Interviewer: What surface does the binder cover on this target, a Streptomyces carboxylesterase family protein?

Target: MLGELTEGGLGADVPLLLGFTGQEFNSFGGQELTDLVFRRPNLAVAEARAARGRPAWLYEFRWPSPAPGSGRGLAFHCLDLPFAFDLLDAEGVTAVAGQDPPRRLADAMHAALVAFVRDLDPGDAWPRYTHDRRAVRLWEAAPRLMDDPLRAEREAWSG

Starting minibinder: GDDDDDIRLYSEVVEDDDGDDVDARVLENDDKRLTFYIYFDDDGLLNLLVVFESEDAPAIIEFNYENSEDNVEQIEEYIDFVKEKEDDILR

Backbone model:
Amino acid sequence: MLGELTEGGLGADVPLLLGFTGQEFNSFGGQELTDLVFRRPNLAVAEARAARGRPAWLYEFRWPSPAPGSGRGLAFHCLDLPFAFDLLDAEGVTAVAGQDPPRRLADAMHAALVAFVRDLDPGDAWPRYTHDRRAVRLWEAAPRLMDDPLRAEREAWSG
Amino acid sequence: GDDDDDIRLYSEVVEDDDGDDVDARVLENDDKRLTFYIYFDDDGLLNLLVVFESEDAPAIIEFNYENSEDNVEQIEEYIDFVKEKEDDILR
């Protein structure tokens, strides 16, 4: 069942929204490991869907938590979830996102996900991932787009 | 809609394509269904797969994280809190 939703057959036409946190790993060397384990594979899924004309939208969550601890200053694992589901007031979120996380970011990210499930499109501010642009939504305090973030690696690997 | 006060939240066990059991958390009303799957992929990463279903075609949101017990527990806690926000997703 799950494999059919993401591979072959009927799952091939199902719209897909996916993403990752920019510093999934909190330690020394964490950026390189995050790039290898999360950024590149997430882009590979989006790339494969674009190659087959399948709709996909890709994000990178980049908002750095000010919360004390090993993740301070990082967009670490699971930090995107309270924003994606608009849970900033939920118990325990202060410990991971700090005392005053940007509610405008949660409003924007949550609205995009709601639009995606309702309309099968997260809205005009977030274009579909295609080979001509390779847009990635960057969830920062002021959300923005980045085009073709792994162009050099992609050209070397496909080469 | 707004009159979907009767949002149902429950857990179920489903089989993946390999026949293995996968736990799912379901939020639904009469018209729409949102299912959260937490599972480990072939690369050993933790996935949260959110499948939205209505009369139209389904839509999928995929989150992936480092595989750890702390992350599983955190994801499960957030899913428990989603009930207060399901009116935005299920409307």
């Amino acid at each position: 069942m799950l494999g059919e939703l993401t591979e072959g057959g009927l799952g091939a036409d199902v719209p897909l929204l996916l993403g990752f946190t920019g510093q999934e790993f909190n330690s020394f060397g964490g950026q390189e490991l995050t790039d290898l384990v999360f950024r590149r594979p997430n882009l590979a899924v989006a790339e494969a869907r674009a190659a087959r004309g399948r709709p996909a939208w890709l994000y990178e969550f980049r908002w750095p938590s000010p919360a004390p601890g090993s993740g301070r200053g990082l967009a670490f694992h699971c930090l995107d979830l309270p924003f994606a589901f608009d849970l900033l007031d939920a118990e325990g979120v202060t410990a991971v996102a700090g005392q005053d996380p940007p509610r405008r970011l949660a409003d924007a990210m949550h609205a995009a996900l709601v639009a995606f499930v309702r309309d099968l499109d997260p809205g005009d501010a977030w274009p579909r991932y295609t080979h001509d642009r390779r847009a990635v939504r960057l969830w920062e305090a002021a959300p923005r787009l980045m085009d073709d973030p792994l162009r050099a690696e992609r050209e070397a690997w496909s080469g | 809609g707004d009159d979907d006060d009767d949002i149902r939240l429950y857990s179920e066990v489903v089989e993946d394509d390999d026949g293995d059991d996968v736990d799912a958390r379901v939020l639904e009303n009469d018209d729409k269904r949102l299912t959260f799957y937490i599972y480990f992929d072939d690369d050993g990463l933790l996935n949260l797969l959110v499948v939205f279903e209505s009369e139209d075609a389904p839509a999928i949101i995929e989150f992936n994280y480092e595989n750890s017990e702390d992350n599983v527990e955190q994801i499960e806690e957030y899913i428990d809190f989603v009930k207060e926000k399901e009116d935005d997703i299920l409307r």

Designer: It covers an exposed stretch of target backbone at Pro15 to Leu17, a hydrophobic patch around Leu81 and Phe85, and a helix carrying Leu113 to Val117. The structures are predictions, and every outcome reflects a model's rating of the interface, with nothing measured.

Interviewer: What happens with binder substitutions Tyr37 to Lys, Glu66 to Asp, Lys85 to Arg and Ile89 to His?

Designer: In that order, the original residues touch target Leu2, meet Glu24 and Phe25, form a salt bridge with Asp86, and graze His110, Val114 and Val117. Predicted binding is far weaker. No reliable pose emerges, so I cannot single out a cause.

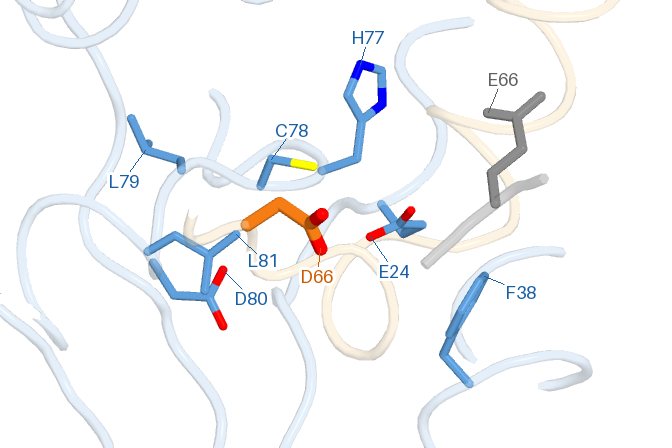
Binder Glu66 to Asp is overlaid on the parent pose near target Glu24 and Phe38, with old side chains gray, new ones orange and target residues blue. In every panel, a dashed line is a polar contact in that particular model; the text goes by what most predictions agree on, which may be fewer bonds.

Interviewer: And Leu48 to Ile with Asp88 to Glu?

Designer: Strand residue Leu48 touches target Leu81, while helical Asp88 hydrogen-bonds to target His110. The mutant is inferior by the score. Ile48 keeps its contact, but Glu88 rests against target Val114 instead, so the lost hydrogen bond may matter.

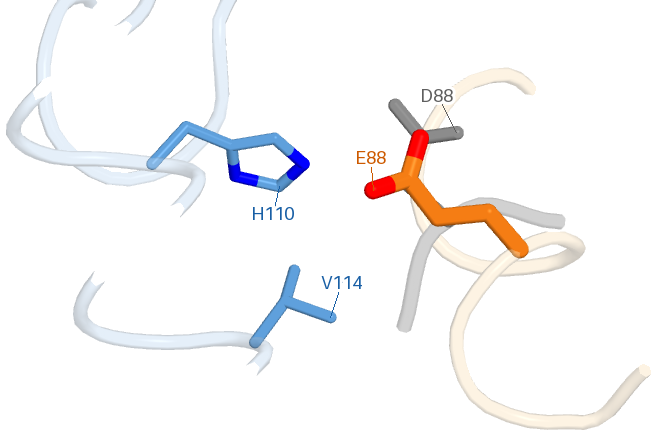
Binder Asp88 to Glu appears with target His110 and Val114.

Interviewer: How about Ile61 to Lys with Phe81 to Tyr?

Designer: Strand residue Ile61 nestles against target Leu17, Leu113 and Phe116. Helical Phe81 meets target Leu87, Ala90 and Glu91. By the model, this mutant is much less likely to bind, and its placement is uncertain. Burying lysine's charge among hydrophobic residues is a plausible cost.

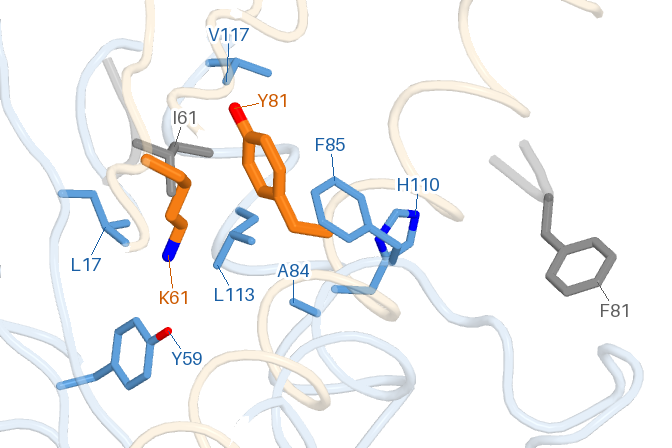
Binder Ile61 to Lys and Phe81 to Tyr are overlaid near target Leu17, Phe85 and Leu113.

Interviewer: Take Tyr39 to Phe, Val51 to Ile, Glu66 to Asp and Asn67 to Asp.

Designer: Tyr39 and Val51 touch target Leu2 and Leu5 respectively. In a loop, Glu66 bonds through its backbone to target Glu24, and Asn67 has no steady partner. The score rates this far inferior, with no dependable pose. Added negative charge near target Glu24 could contribute.

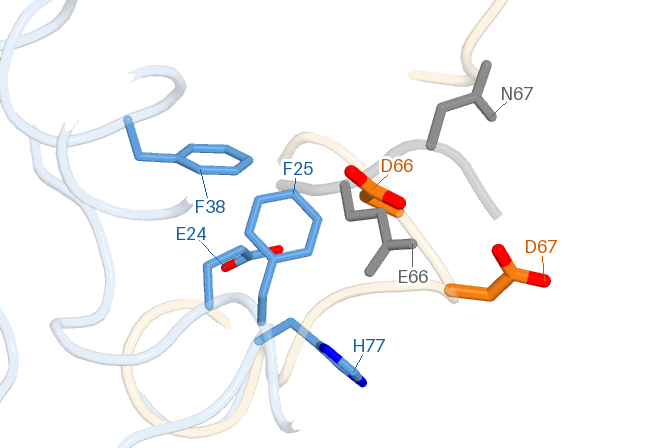
Binder Glu66 to Asp and Asn67 to Asp are overlaid near target Glu24 and Phe25.

Interviewer: What about Leu45 to Trp, Leu48 to Val, Tyr78 to Asp and Phe81 to Ile?

Designer: Leu45 covers target Val37 and Phe38, Leu48 meets Leu81, and the two helical aromatics span target Leu81, Pro82, Leu87, Ala90 and Glu91. Predicted binding weakens greatly, and the model cannot settle on a pose. Losing both rings probably strips away hydrophobic packing, though the strand substitutions may also hurt.

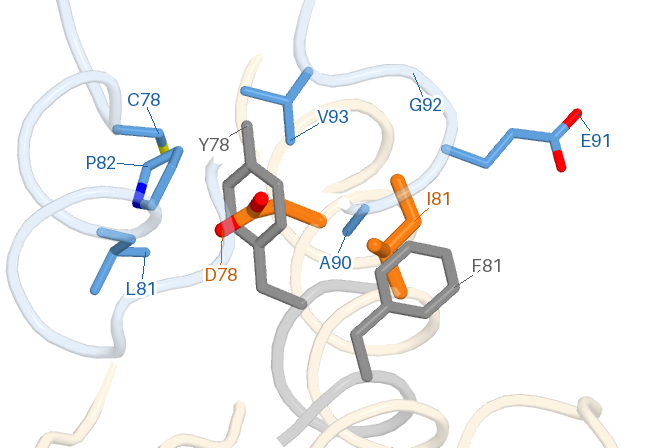
Binder Tyr78 to Asp and Phe81 to Ile are overlaid near target Leu81, Pro82 and Ala90.

Interviewer: Suppose Ile61 goes to Val and Tyr65 to His.

Designer: Ile61 fills its hydrophobic site. Tyr65, at the end of that strand, lies against target Glu24, His77, Cys78 and Leu81 and hydrogen-bonds to Asp80. This mutant is less likely to bind, by the model. Val61 keeps the same partners. His65 bonds to target Glu24 and the Cys78 backbone but loses Asp80 and His77, perhaps for lack of reach.

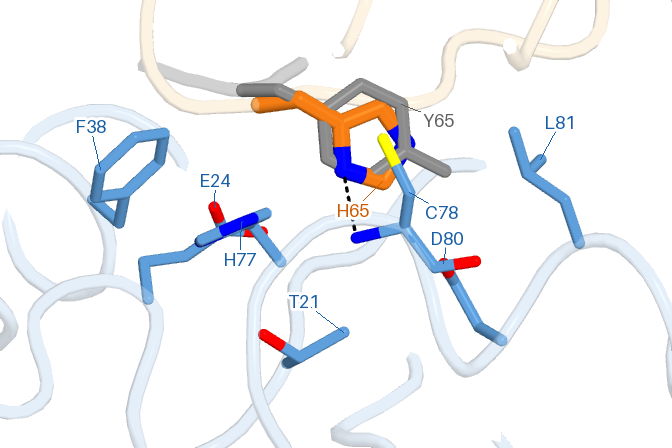
Binder Tyr65 to His appears with target Glu24, Cys78 and Asp80.

Interviewer: And Ile60 to Tyr with Glu77 to Met?

Designer: Ile60 touches target Leu5, Val14 and Leu16, and its backbone pairs with Pro15 and Leu17. Helical Glu77 has no consistent contact. Predicted binding is about the same, so the parent sequence stays. Tyr60 gives up target Leu16, and Met77 only brushes target Glu91. The backbone pairing survives, which may explain the tolerance.

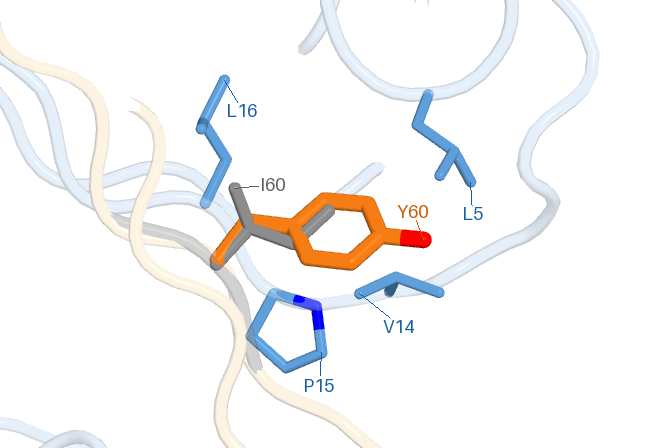
Binder Ile60 to Tyr appears with target Leu5, Val14, Pro15 and Leu16.

Interviewer: What does Tyr65 to Phe with Asp88 to Ser do?

Designer: These residues hydrogen-bond to target Asp80 and His110 respectively. By the score, the result is inferior. Phe65, lacking the hydroxyl, retains only target Cys78 and Leu81, and binder Glu66 loses its backbone bond. Ser88 leaves His110 for target Val114 and a backbone bond to Arg118. Either lost side-chain bond could be responsible.

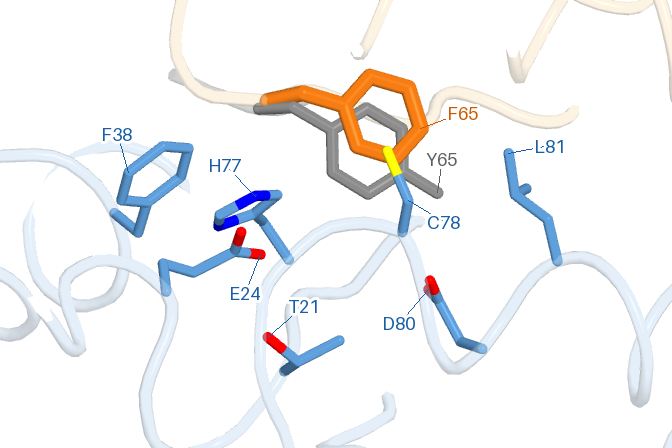
Binder Tyr65 to Phe appears with target Cys78, Asp80 and Leu81.

Interviewer: Consider Leu45 to Gln, Tyr65 to Gln, Ile75 to Ala and Asp88 to Ala.

Designer: Leu45 meets target Val37 and Phe38, Tyr65 and helical Ile75 flank Cys78, and Asp88 holds His110. The model finds binding far less likely and offers no trustworthy pose. Smaller or more polar replacements presumably remove too much packing and hydrogen bonding together.

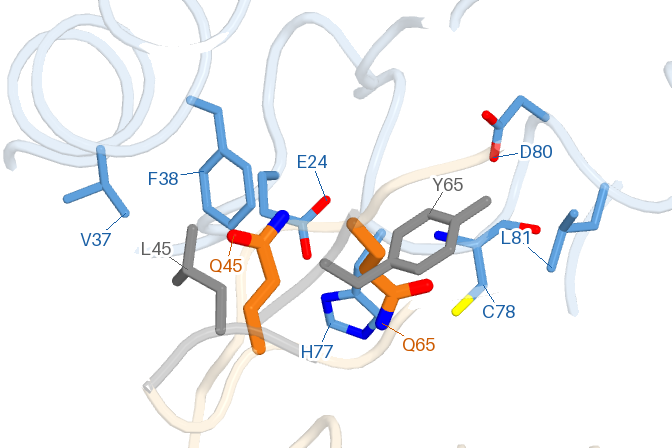
Binder Tyr65 to Gln and Leu45 to Gln are overlaid near target Val37, Phe38 and Asp80.

Interviewer: How do Arg25 to Phe, Glu66 to Asp, Phe81 to His and Arg91 to Asn fare?

Designer: Arg25 has no stable partner, Glu66 touches target Glu24 and Phe25, Phe81 leans on Leu87, Ala90 and Glu91, and Arg91 sits near the like-charged target Arg118. The mutant is far inferior by the score. Its pose is unresolved, and any relief from repulsion seems outweighed.

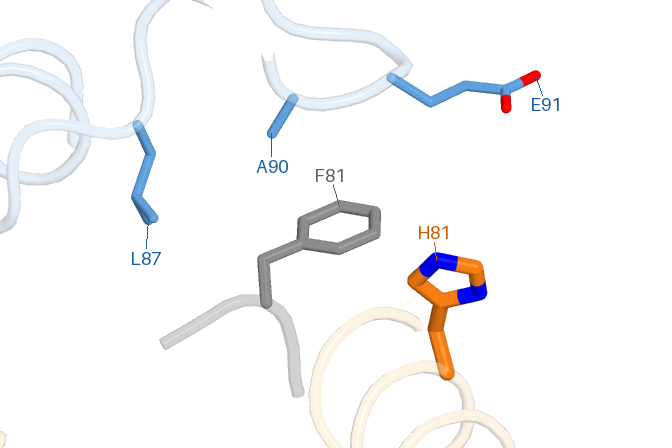
Binder Phe81 to His is overlaid near target Leu87, Ala90 and Glu91.

Interviewer: And Asp16 to Tyr, Asp17 to Ile, Phe52 to Ser and Val82 to Leu?

Designer: Asp16 makes no steady contact, and Asp17 skims the target's N-terminus. Strand residue Phe52 touches target Val117, and helical Val82 touches Phe85. Predicted binding is much weaker. Tyr16 and Ile17 merely graze the N-terminus, while Ser52 and Leu82 keep their partners. Elsewhere, contacts with target Val14, Tyr59 and Asn42 vanish. Serine may be too small to support the surrounding packing.

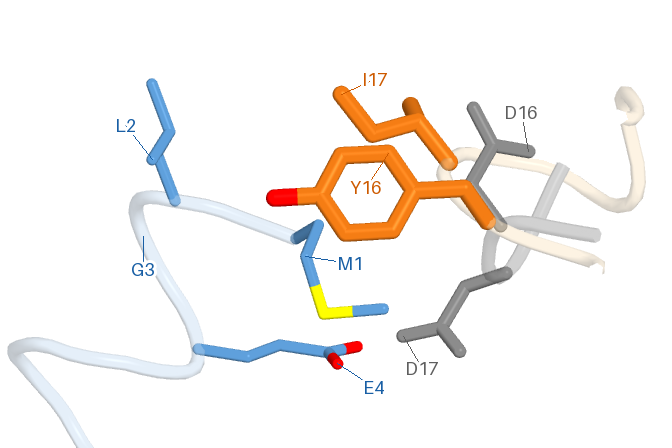
Binder Asp17 to Ile and Asp16 to Tyr appear with target Met1 through Glu4.

Interviewer: What about Ala59 to Leu with Ile61 to Phe?

Designer: Both sit on the pairing strand and touch target Phe116. Binding becomes far less likely, by the model, with no clear pose. The larger side chains may crowd the site and push the paired backbones apart.

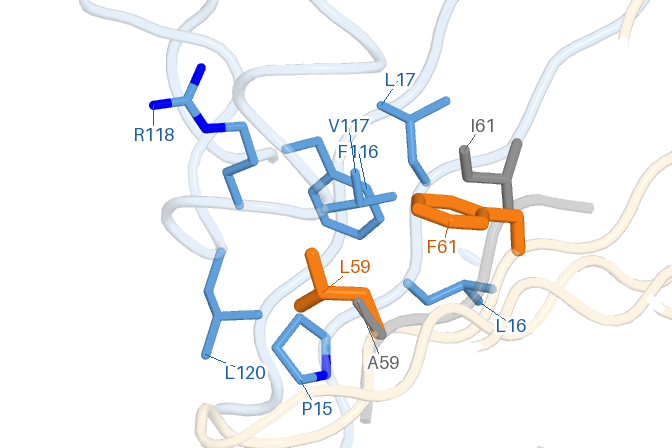
Binder Ile61 to Phe and Ala59 to Leu are overlaid near target Leu17 and Phe116.

Interviewer: And Tyr78 to Lys with Phe81 to His?

Designer: Tyr78 covers target Leu81, Pro82 and Leu87, and Phe81 shares Leu87. This pair is far inferior by the score and yields no firm placement. Charged and polar replacements probably suit that hydrophobic patch poorly.

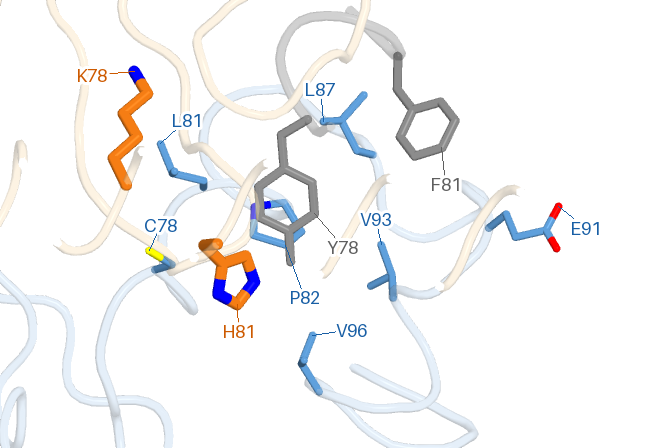
Binder Tyr78 to Lys and Phe81 to His are overlaid near target Leu81, Pro82 and Leu87.

Interviewer: Take Phe52 to Ile, Glu62 to Asn, Glu66 to Ile and Val82 to Ile.

Designer: In order, they touch target Val117, pair with the Leu17 backbone, meet Glu24 and Phe25, and contact Phe85. Predicted binding is stronger, and this mutant becomes the parent sequence. Ile52 adds target Phe116, and Ile66 keeps its backbone bond while packing against target Glu24, Phe25 and Phe38. Asn62 and Ile82 keep their partners, and binder Lys32 and Leu34 reach target Val117. Extra hydrophobic packing and less negative charge may help, but no substitution earns individual credit.

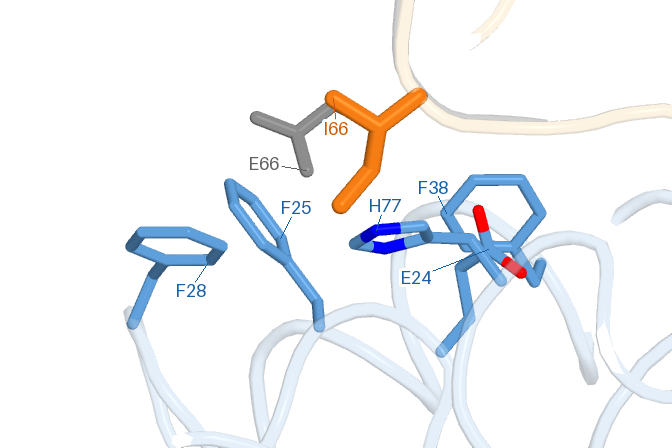
Binder Glu66 to Ile appears with target Glu24, Phe25 and Phe38.

Interviewer: On that parent sequence, what about Ile7 to Arg and Pro58 to Ser?

Designer: Loop residue Ile7 has no regular target contact, and Pro58, on the pairing strand, touches target Val14. The mutant is superior by the score and is carried forward. Arg7 still lacks a steady partner, and Ser58 only skims target Val14, Pro15 and Leu120. Binder Asn62 gains target Leu5, Arg91 gains Val114, and Ile89 loses Phe85. These contacts do not clearly explain the improvement.

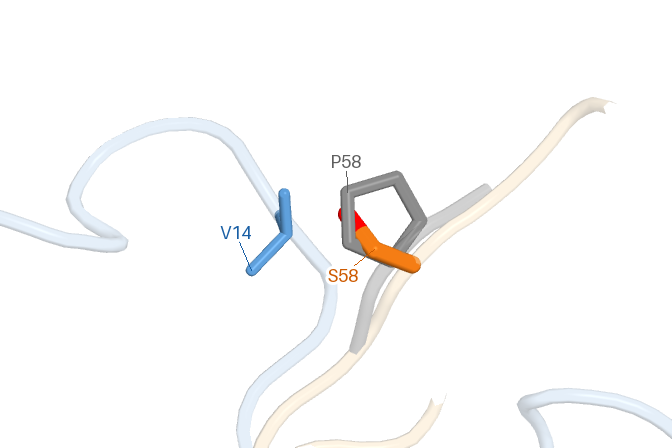
Binder Pro58 to Ser appears with target Val14.

Interviewer: Which design is best overall?

Designer: That mutant, which carries Arg7, Ile52, Ser58, Asn62, Ile66 and Ile82. Its modelled interface is confident, and predicted binding is far stronger than at the start.

Final sequence: GDDDDDRRLYSEVVEDDDGDDVDARVLENDDKRLTFYIYFDDDGLLNLLVVIESEDASAIINFNYINSEDNVEQIEEYIDFIKEKEDDILR

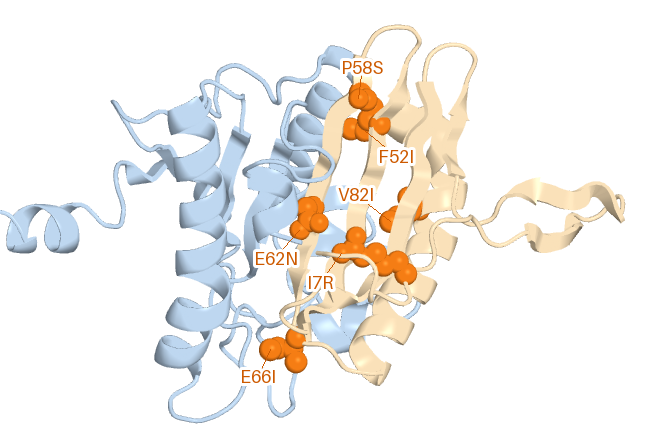
The final complex shows the target pale blue, the binder pale orange and the substituted side chains as orange spheres.

Interviewer: What does this target want from a binder?

Designer: The predictions favor a strand whose positions 60 and 62 pair with target Pro15 and Leu17, with a small residue at 59 and isoleucine at 61. They favor binder Phe63, Tyr78 and Phe81 over the patch from target Leu81 to Leu87, and hydrogen bonds from binder Tyr65, Asn64 and Asp88 to target Asp80, Asn42 and His110. Branched hydrophobic side chains suit binder positions 45, 52, 66 and 82, while 60 appears to tolerate tyrosine.

They argue against charge or bulk at binder position 61, polar replacements at 78 and 81, aspartate at 66, and giving up Tyr65 or Asp88. Since every mutant combines substitutions, each of these preferences remains an inference.